Reshaping a nanobody against a DUF2493 protein

The starting design is a 112-residue nanobody for which modelling finds no reliable way of sitting on its target, a DUF2493 domain-containing protein from Chloracidobacterium sp. All structures and binding outcomes here are computed, and none has been checked by experiment.

Target sequence: MKMMISGSRTIDSYELLDTAVTESGWEPTEILSGGASGVDTLAEQYAEQHGLPVTVFRPNWALHKRGAGHRRNEEMVIACDVLVALWDGNSRGTAQAVEFARRQGKDVYVKVARP

Starting nanobody: EVQLVESGGGLVQAGGSLRLSCVASGITSLSPIAAWYRQPPGNERDWVATIISDMTYYADSVKGRFTVSRDNAKNTLYLQMNSLEPEDTATYYCWDILLGIWGQGTLVTVSS

Folding the sequences together gives this model.
Amino acid sequence: MKMMISGSRTIDSYELLDTAVTESGWEPTEILSGGASGVDTLAEQYAEQHGLPVTVFRPNWALHKRGAGHRRNEEMVIACDVLVALWDGNSRGTAQAVEFARRQGKDVYVKVARP
Amino acid sequence: EVQLVESGGGLVQAGGSLRLSCVASGITSLSPIAAWYRQPPGNERDWVATIISDMTYYADSVKGRFTVSRDNAKNTLYLQMNSLEPEDTATYYCWDILLGIWGQGTLVTVSS
């Protein structure tokens, strides 16, 4: 089971991420990370601590310029089986990824972490 | 010009119900990602509810009492508010997350 873990850049709690994965009820066998700061870094730490392989999806800035992060997130959604999102209630990028995952028929768990 | 207009606010007795509407103009449809916020008198604007495509999320203080929904044919976002309490008194705003625009707000007053 390939789990995409994504979230707002303002979230920096590993404990919150660990709780979100547990609450999802899914047992990941691989983690997909966007390679950015924040939740992406915590997702890579989660994979390391649990002995899981991680695949890092980096934006193609040369090809997509400003839209590279959005395109990278779409690639991750297509590749994943499930999405766990840590969302501050405000981040557009996280909300867009969640919306796209639902349109692709993926199961999504959102942990809302209000400031 | 793109505009969001809230309506349906007013004075209601505690325990009552109201349905707020948010209509978008200047565009063909609201974004699939929209939210309701509220600002109690003298306080900051607080998150109330969000709709993302077919998924809904609620603040703990309103869960089970409020329902967010969307009617795409009418280009309208709704907030159904049941079992209203005096602490629900606030100006309610709709927020289109993708467009980054707010409505002007509609005042809800809940009396004891």

Residues are numbered sequentially along each chain, not by an antibody scheme. Substitutions are always in the binder, and each variant is compared with the parent sequence, the best design up to that point.

1. P32M/I52H changes Pro32 in CDR1 and Ile52 in CDR2, neither of which has assignable contacts. According to the structural model, the pair decreases binding to the target. The binder still has no settled position, so contacts cannot explain the result, and the starting design is kept.

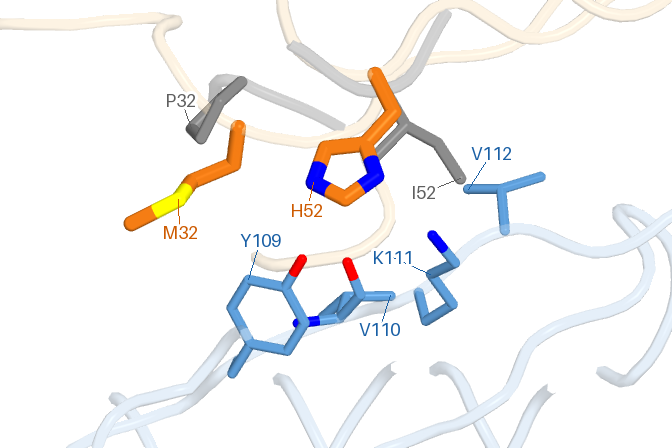
P32M/I52H near target Tyr109, Val110, Lys111 and Val112, with the old binder laid onto the new pose, old side chains gray, new ones orange and target residues blue. Only one of the repeated predictions is pictured each time, with dashes for its possible hydrogen bonds; only those that persist from model to model count as bonds in the text.

2. I52F/Y57L replaces Ile52 and Tyr57 in CDR2, again without known partners. For this variant, the predicted affinity improves, and it becomes the parent sequence. The binder now docks, with Phe52 against target Trp87, Ala95 and Val98, and Leu57 against target Trp87 and Val110. Covering this hydrophobic patch probably anchors it, though neither substitution is tested alone.

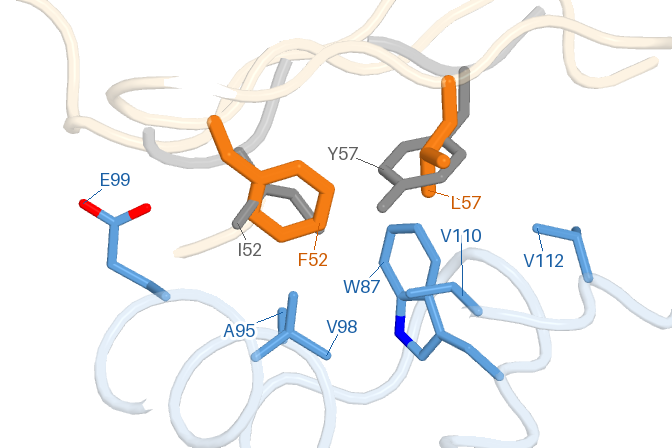
I52F/Y57L with target Trp87, Ala95, Val98 and Val110.

3. I33L alters a CDR1 residue resting on target Ala95 and Glu99. Should the binder carry I33L, its affinity is expected to rise, so the substitution is kept. Leu33 also reaches target Gln96, perhaps because its branching fits the helix better. Binder Trp47 and Ser53 pick up target Trp87 and Glu99 respectively, while binder Ile97 leaves Trp87.

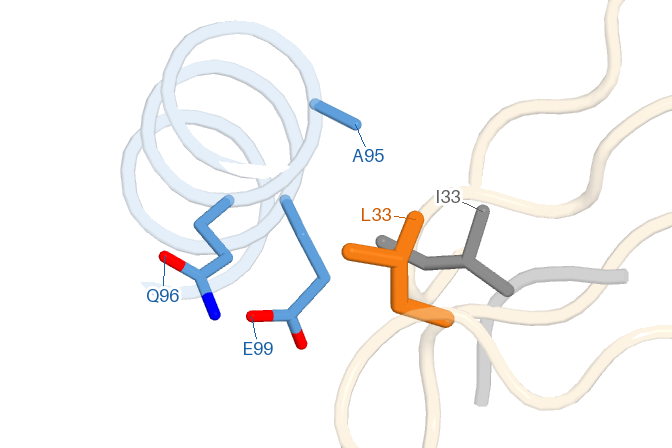
I33L with target Ala95, Gln96 and Glu99.

4. P32N replaces the proline lying against target Glu99. With P32N, the modelled affinity rises, and the substitution is carried forward. Asn32 only grazes target Glu99 and Arg103, which explains little. Binder Ile97 gains contact with target Ala95, so the benefit may come indirectly from how the loops settle.

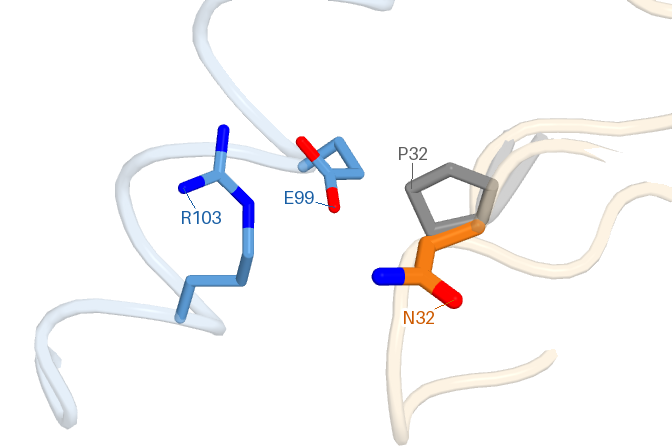
P32N with target Glu99 and Arg103.

5. N32D/F52I changes that lightly engaged asparagine and the phenylalanine contacting target Trp87, Ala95, Val98 and Glu99. According to the structural model, the pair greatly decreases binding, and it is discarded. No dependable docking remains. Losing the ring may uncover the hydrophobic patch, and Asp32 may repel target Glu99.

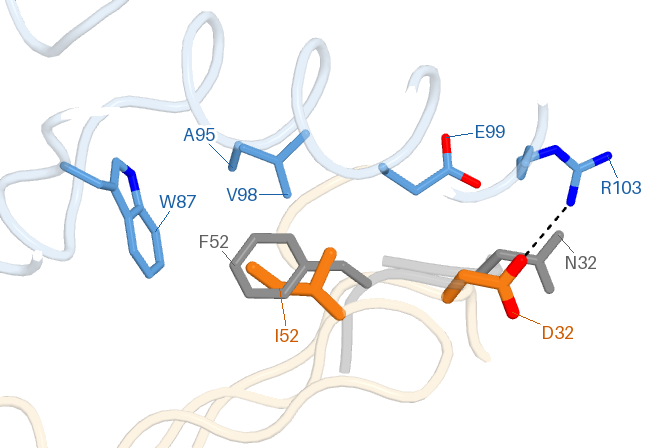
N32D/F52I with target Trp87, Ala95, Val98, Glu99 and Arg103.

6. S53I/A59D/L98M spans CDR2 and CDR3. Ser53 touches target Glu99, Ala59 brushes target Arg114, and Leu98 meets target Gln96 while making a backbone hydrogen bond to target Arg92. For this variant, the computed affinity declines, and the parent sequence stands. Ile53 adds target Arg102 and Arg103, and Asp59 forms a salt bridge with Arg114. However, Arg92 loses its backbone hydrogen bonds with binder residues 97 and 98 and its contact with binder Trp95, which probably outweighs the gains.

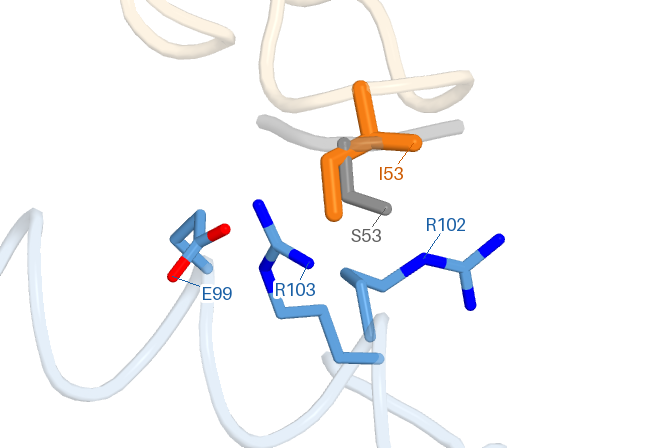
S53I with target Glu99, Arg102 and Arg103.

7. S53V changes only the serine beside target Glu99. Should the binder carry S53V, its predicted affinity will hold roughly steady, so serine stays. Val53 extends to target Arg102 and Arg103, while binder Phe52 loses Glu99. Extra nonpolar contact with these charged residues seems to bring little net benefit.

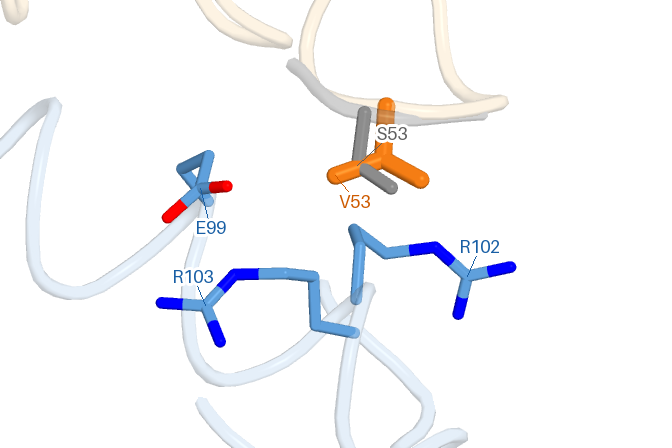
S53V with target Glu99, Arg102 and Arg103.

8. F52V/I97V shrinks Phe52, on the patch around target Trp87, and Ile97 in CDR3, which touches target Arg92 and Ala95 and makes a backbone hydrogen bond to Arg92. With this pair, the modelled affinity falls sharply, and neither substitution is kept. The binder cannot be placed reliably, plausibly because the valines leave too much space unfilled.

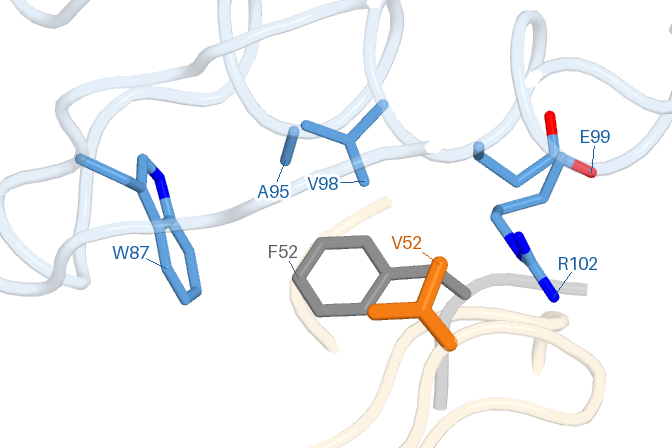
F52V with target Trp87, Ala95, Val98 and Glu99.

9. M55L swaps a CDR2 methionine lying against target Arg102 and Val108. According to the structural model, it leaves binding essentially unaffected, and the parent sequence is unchanged. Leu55 keeps Arg102 but loses Val108, suggesting that a hydrophobic residue of similar size serves about as well.

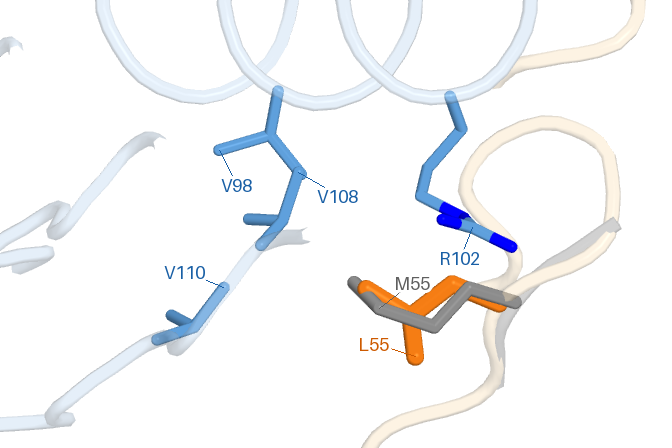
M55L with target Val98, Arg102, Val108 and Val110.

10. L33I/L57D/I97L alters Leu33 on target Ala95, Gln96 and Glu99, Leu57 on target Val110, and Ile97 on target Arg92 and Ala95. For this variant, the predicted affinity declines steeply, and it is dropped. No trustworthy pose survives. Undoing the helpful I33L, putting a charge against a valine and reshaping residue 97 could each contribute.

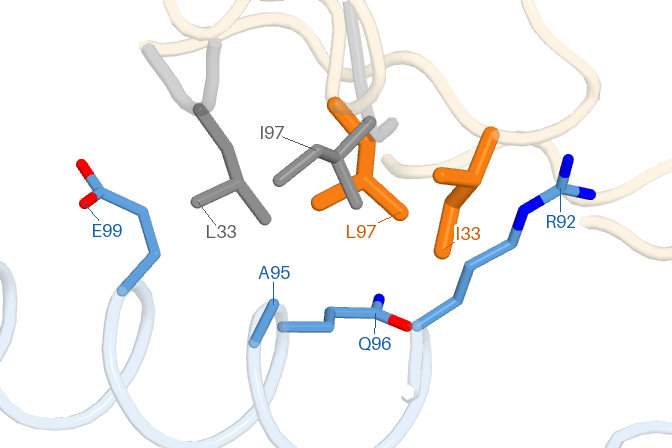
L33I/I97L with target Arg92, Ala95, Gln96 and Glu99.

11. S53F/L98F puts aromatic rings in place of Ser53, beside target Glu99, and Leu98, which engages target Arg92 and Gln96. Should the binder carry both, its affinity is expected to fall a long way, so the parent sequence stands. The docking becomes uncertain, perhaps because one or both rings are too bulky to lie along the target helix.

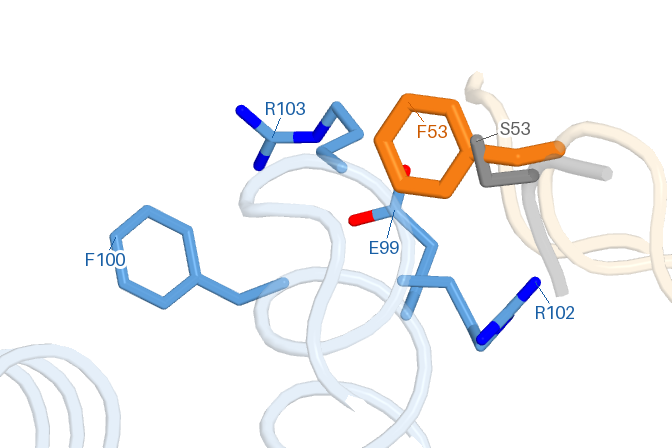
S53F near target Glu99, Phe100, Arg102 and Arg103, with the variant laid onto the earlier design's pose.

12. L57V/G100D changes Leu57, on target Val110, and Gly100 in CDR3, which only skims target Arg92. With this pair, the computed affinity rises, and both join the parent sequence. Val57 retains Val110, while Asp100 lies against Arg92 and forms a salt bridge with it. Binder Phe52 gives up target Glu99. The new charge pair is a likely explanation, but its effect is not isolated.

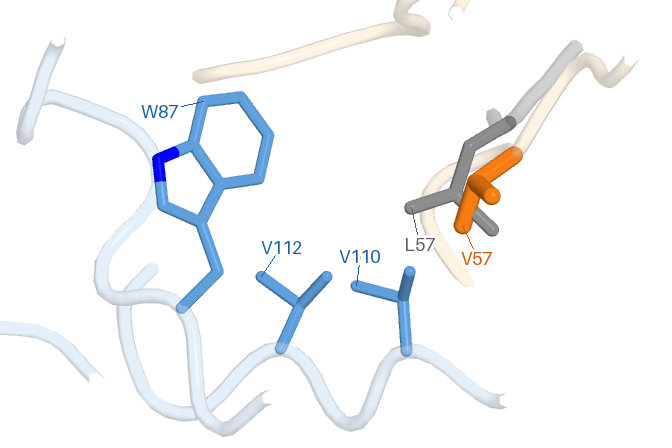
L57V with target Trp87, Val110 and Val112.

13. T28I/M55L/T56L replaces Met55, on target Arg102 and Val108, along with threonines in CDR1 and CDR2 that make no lasting target contact. According to the structural model, the combination increases binding, and it is carried forward. Leu55 has the same partners as the methionine, and Ile28 and Leu56 gain no steady ones, so contacts do not explain the improvement. Since M55L alone was neutral in an earlier parent sequence, the other substitutions or the changed background may matter.

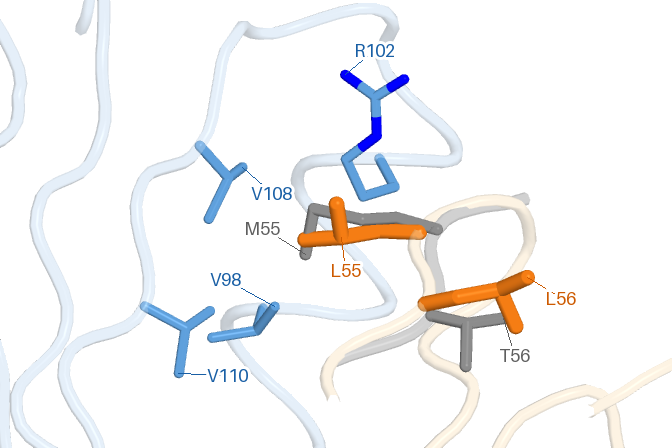
M55L/T56L with target Val98, Arg102, Val108 and Val110.

14. T50M/L55W enlarges two CDR2 residues, Thr50 on target Trp87 and Leu55 on target Arg102 and Val108. For this variant, the modelled affinity declines severely, and it is set aside. The binder loses its defined position, possibly because one or both larger side chains crowd the interface.

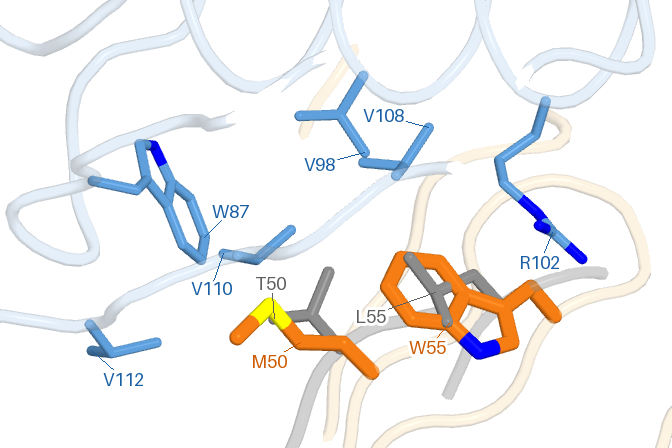
T50M/L55W with target Trp87, Val98, Arg102 and Val108.

15. W95T/L99R alters Trp95, which lies against target Asn90 and Arg92, and Leu99, also in CDR3, which hardly reaches Arg92. Should the binder carry this pair, its predicted affinity will fall, so neither is adopted. Neither new residue holds a steady target contact. Binder Tyr37 also loses its hydrogen bond to target Asn90, and binder Ile97 leaves target Trp87 and Ala95. The tryptophan may brace this region, and a positive charge near Arg92 may be unwelcome.

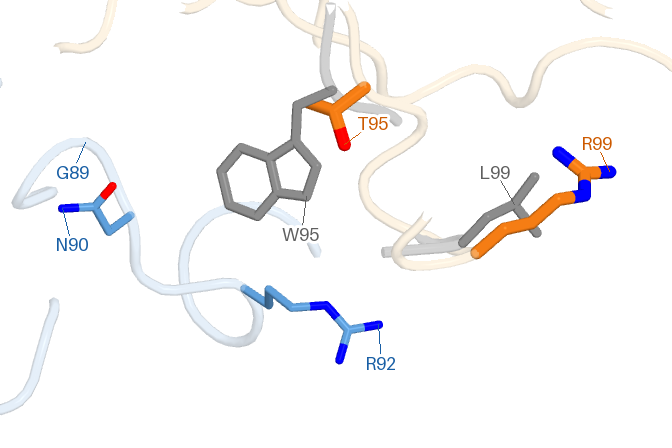
W95T/L99R with target Gly89, Asn90 and Arg92.

16. L33W/F52K replaces Leu33, on target Ala95, Gln96 and Glu99, and Phe52, on target Trp87, Ala95 and Val98. With these substitutions, the computed affinity falls drastically, and the parent sequence stays. No convincing complex is found. Burying lysine in a hydrophobic patch is probably costly, and tryptophan may not fit against the helix.

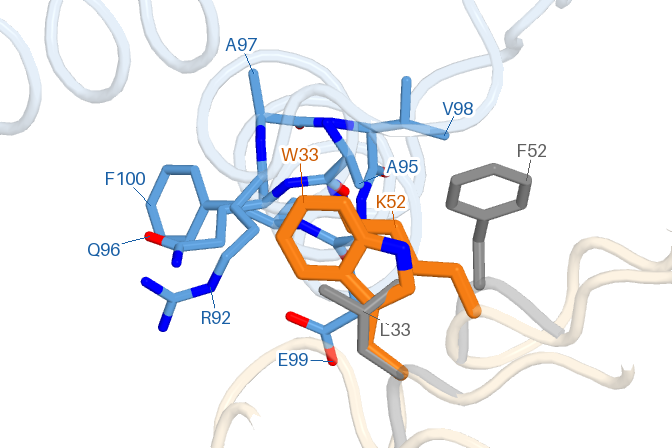
L33W/F52K near target Ala95, Gln96, Val98 and Glu99, with the variant laid onto the earlier design's pose.

17. D54S removes the CDR2 aspartate that forms a salt bridge with target Arg102. According to the structural model, it decreases binding, so aspartate is retained. Ser54 still hydrogen bonds to Arg102, which suggests that the negative charge supplies something a neutral polar group cannot.

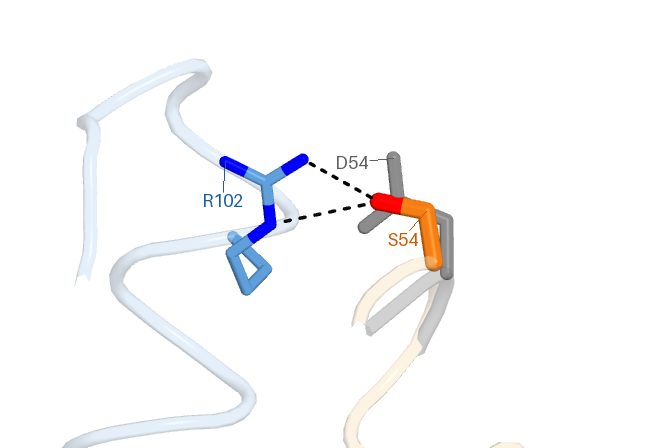
D54S with target Arg102.

The best design overall is variant 13, which differs from the start by T28I/P32N/I33L/I52F/M55L/T56L/Y57V/G100D. Its predicted binding is far better than that of the starting design, and its interface is modelled with confidence.

Final nanobody: EVQLVESGGGLVQAGGSLRLSCVASGIISLSNLAAWYRQPPGNERDWVATIFSDLLVYADSVKGRFTVSRDNAKNTLYLQMNSLEPEDTATYYCWDILLDIWGQGTLVTVSS

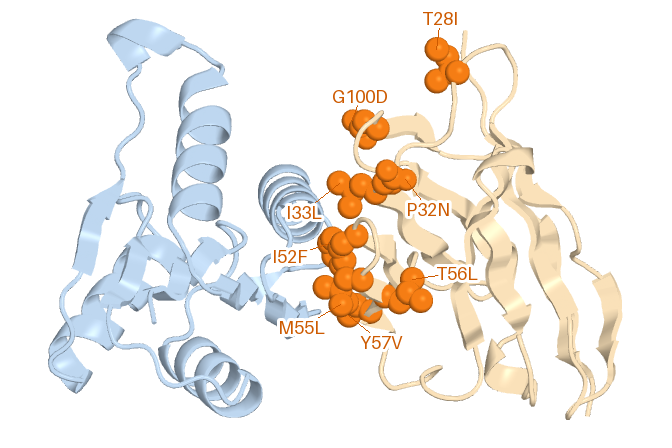
The whole final complex, with the target pale blue, the binder pale orange and side chains that differ from the start shown as orange spheres.

The predictions favor a binder that covers the target's hydrophobic patch with closely fitted side chains. Phe52 sits centrally on target Trp87, Ala95 and Val98, and leucine is preferred to isoleucine at binder position 33, against the helix. Around them, the modestly sized binder residues Thr50, Leu55, Val57 and Ile97 extend the packing. The framework takes part too, with Trp47 on target Trp87, Val112 and Arg114, and Tyr37 hydrogen bonding to target Asn90 and the backbone of Gly89.

They also favor acidic partners for two target arginines: Asp54 for Arg102 and, less certainly, Asp100 for Arg92. The best design holds Arg92 further through binder Trp95 and backbone hydrogen bonds from Ile97 and Leu98, and a new salt bridge to target Arg114 does not rescue a variant that loses these contacts.

The cautions come mostly from combined substitutions, so individual blame is uncertain. The predictions disfavor variants that shrink Phe52 or Trp95, place a charge at binder position 52 or 57, or introduce bulkier side chains at binder positions 33, 50, 53, 55 and 98, although valine is tolerated at 53.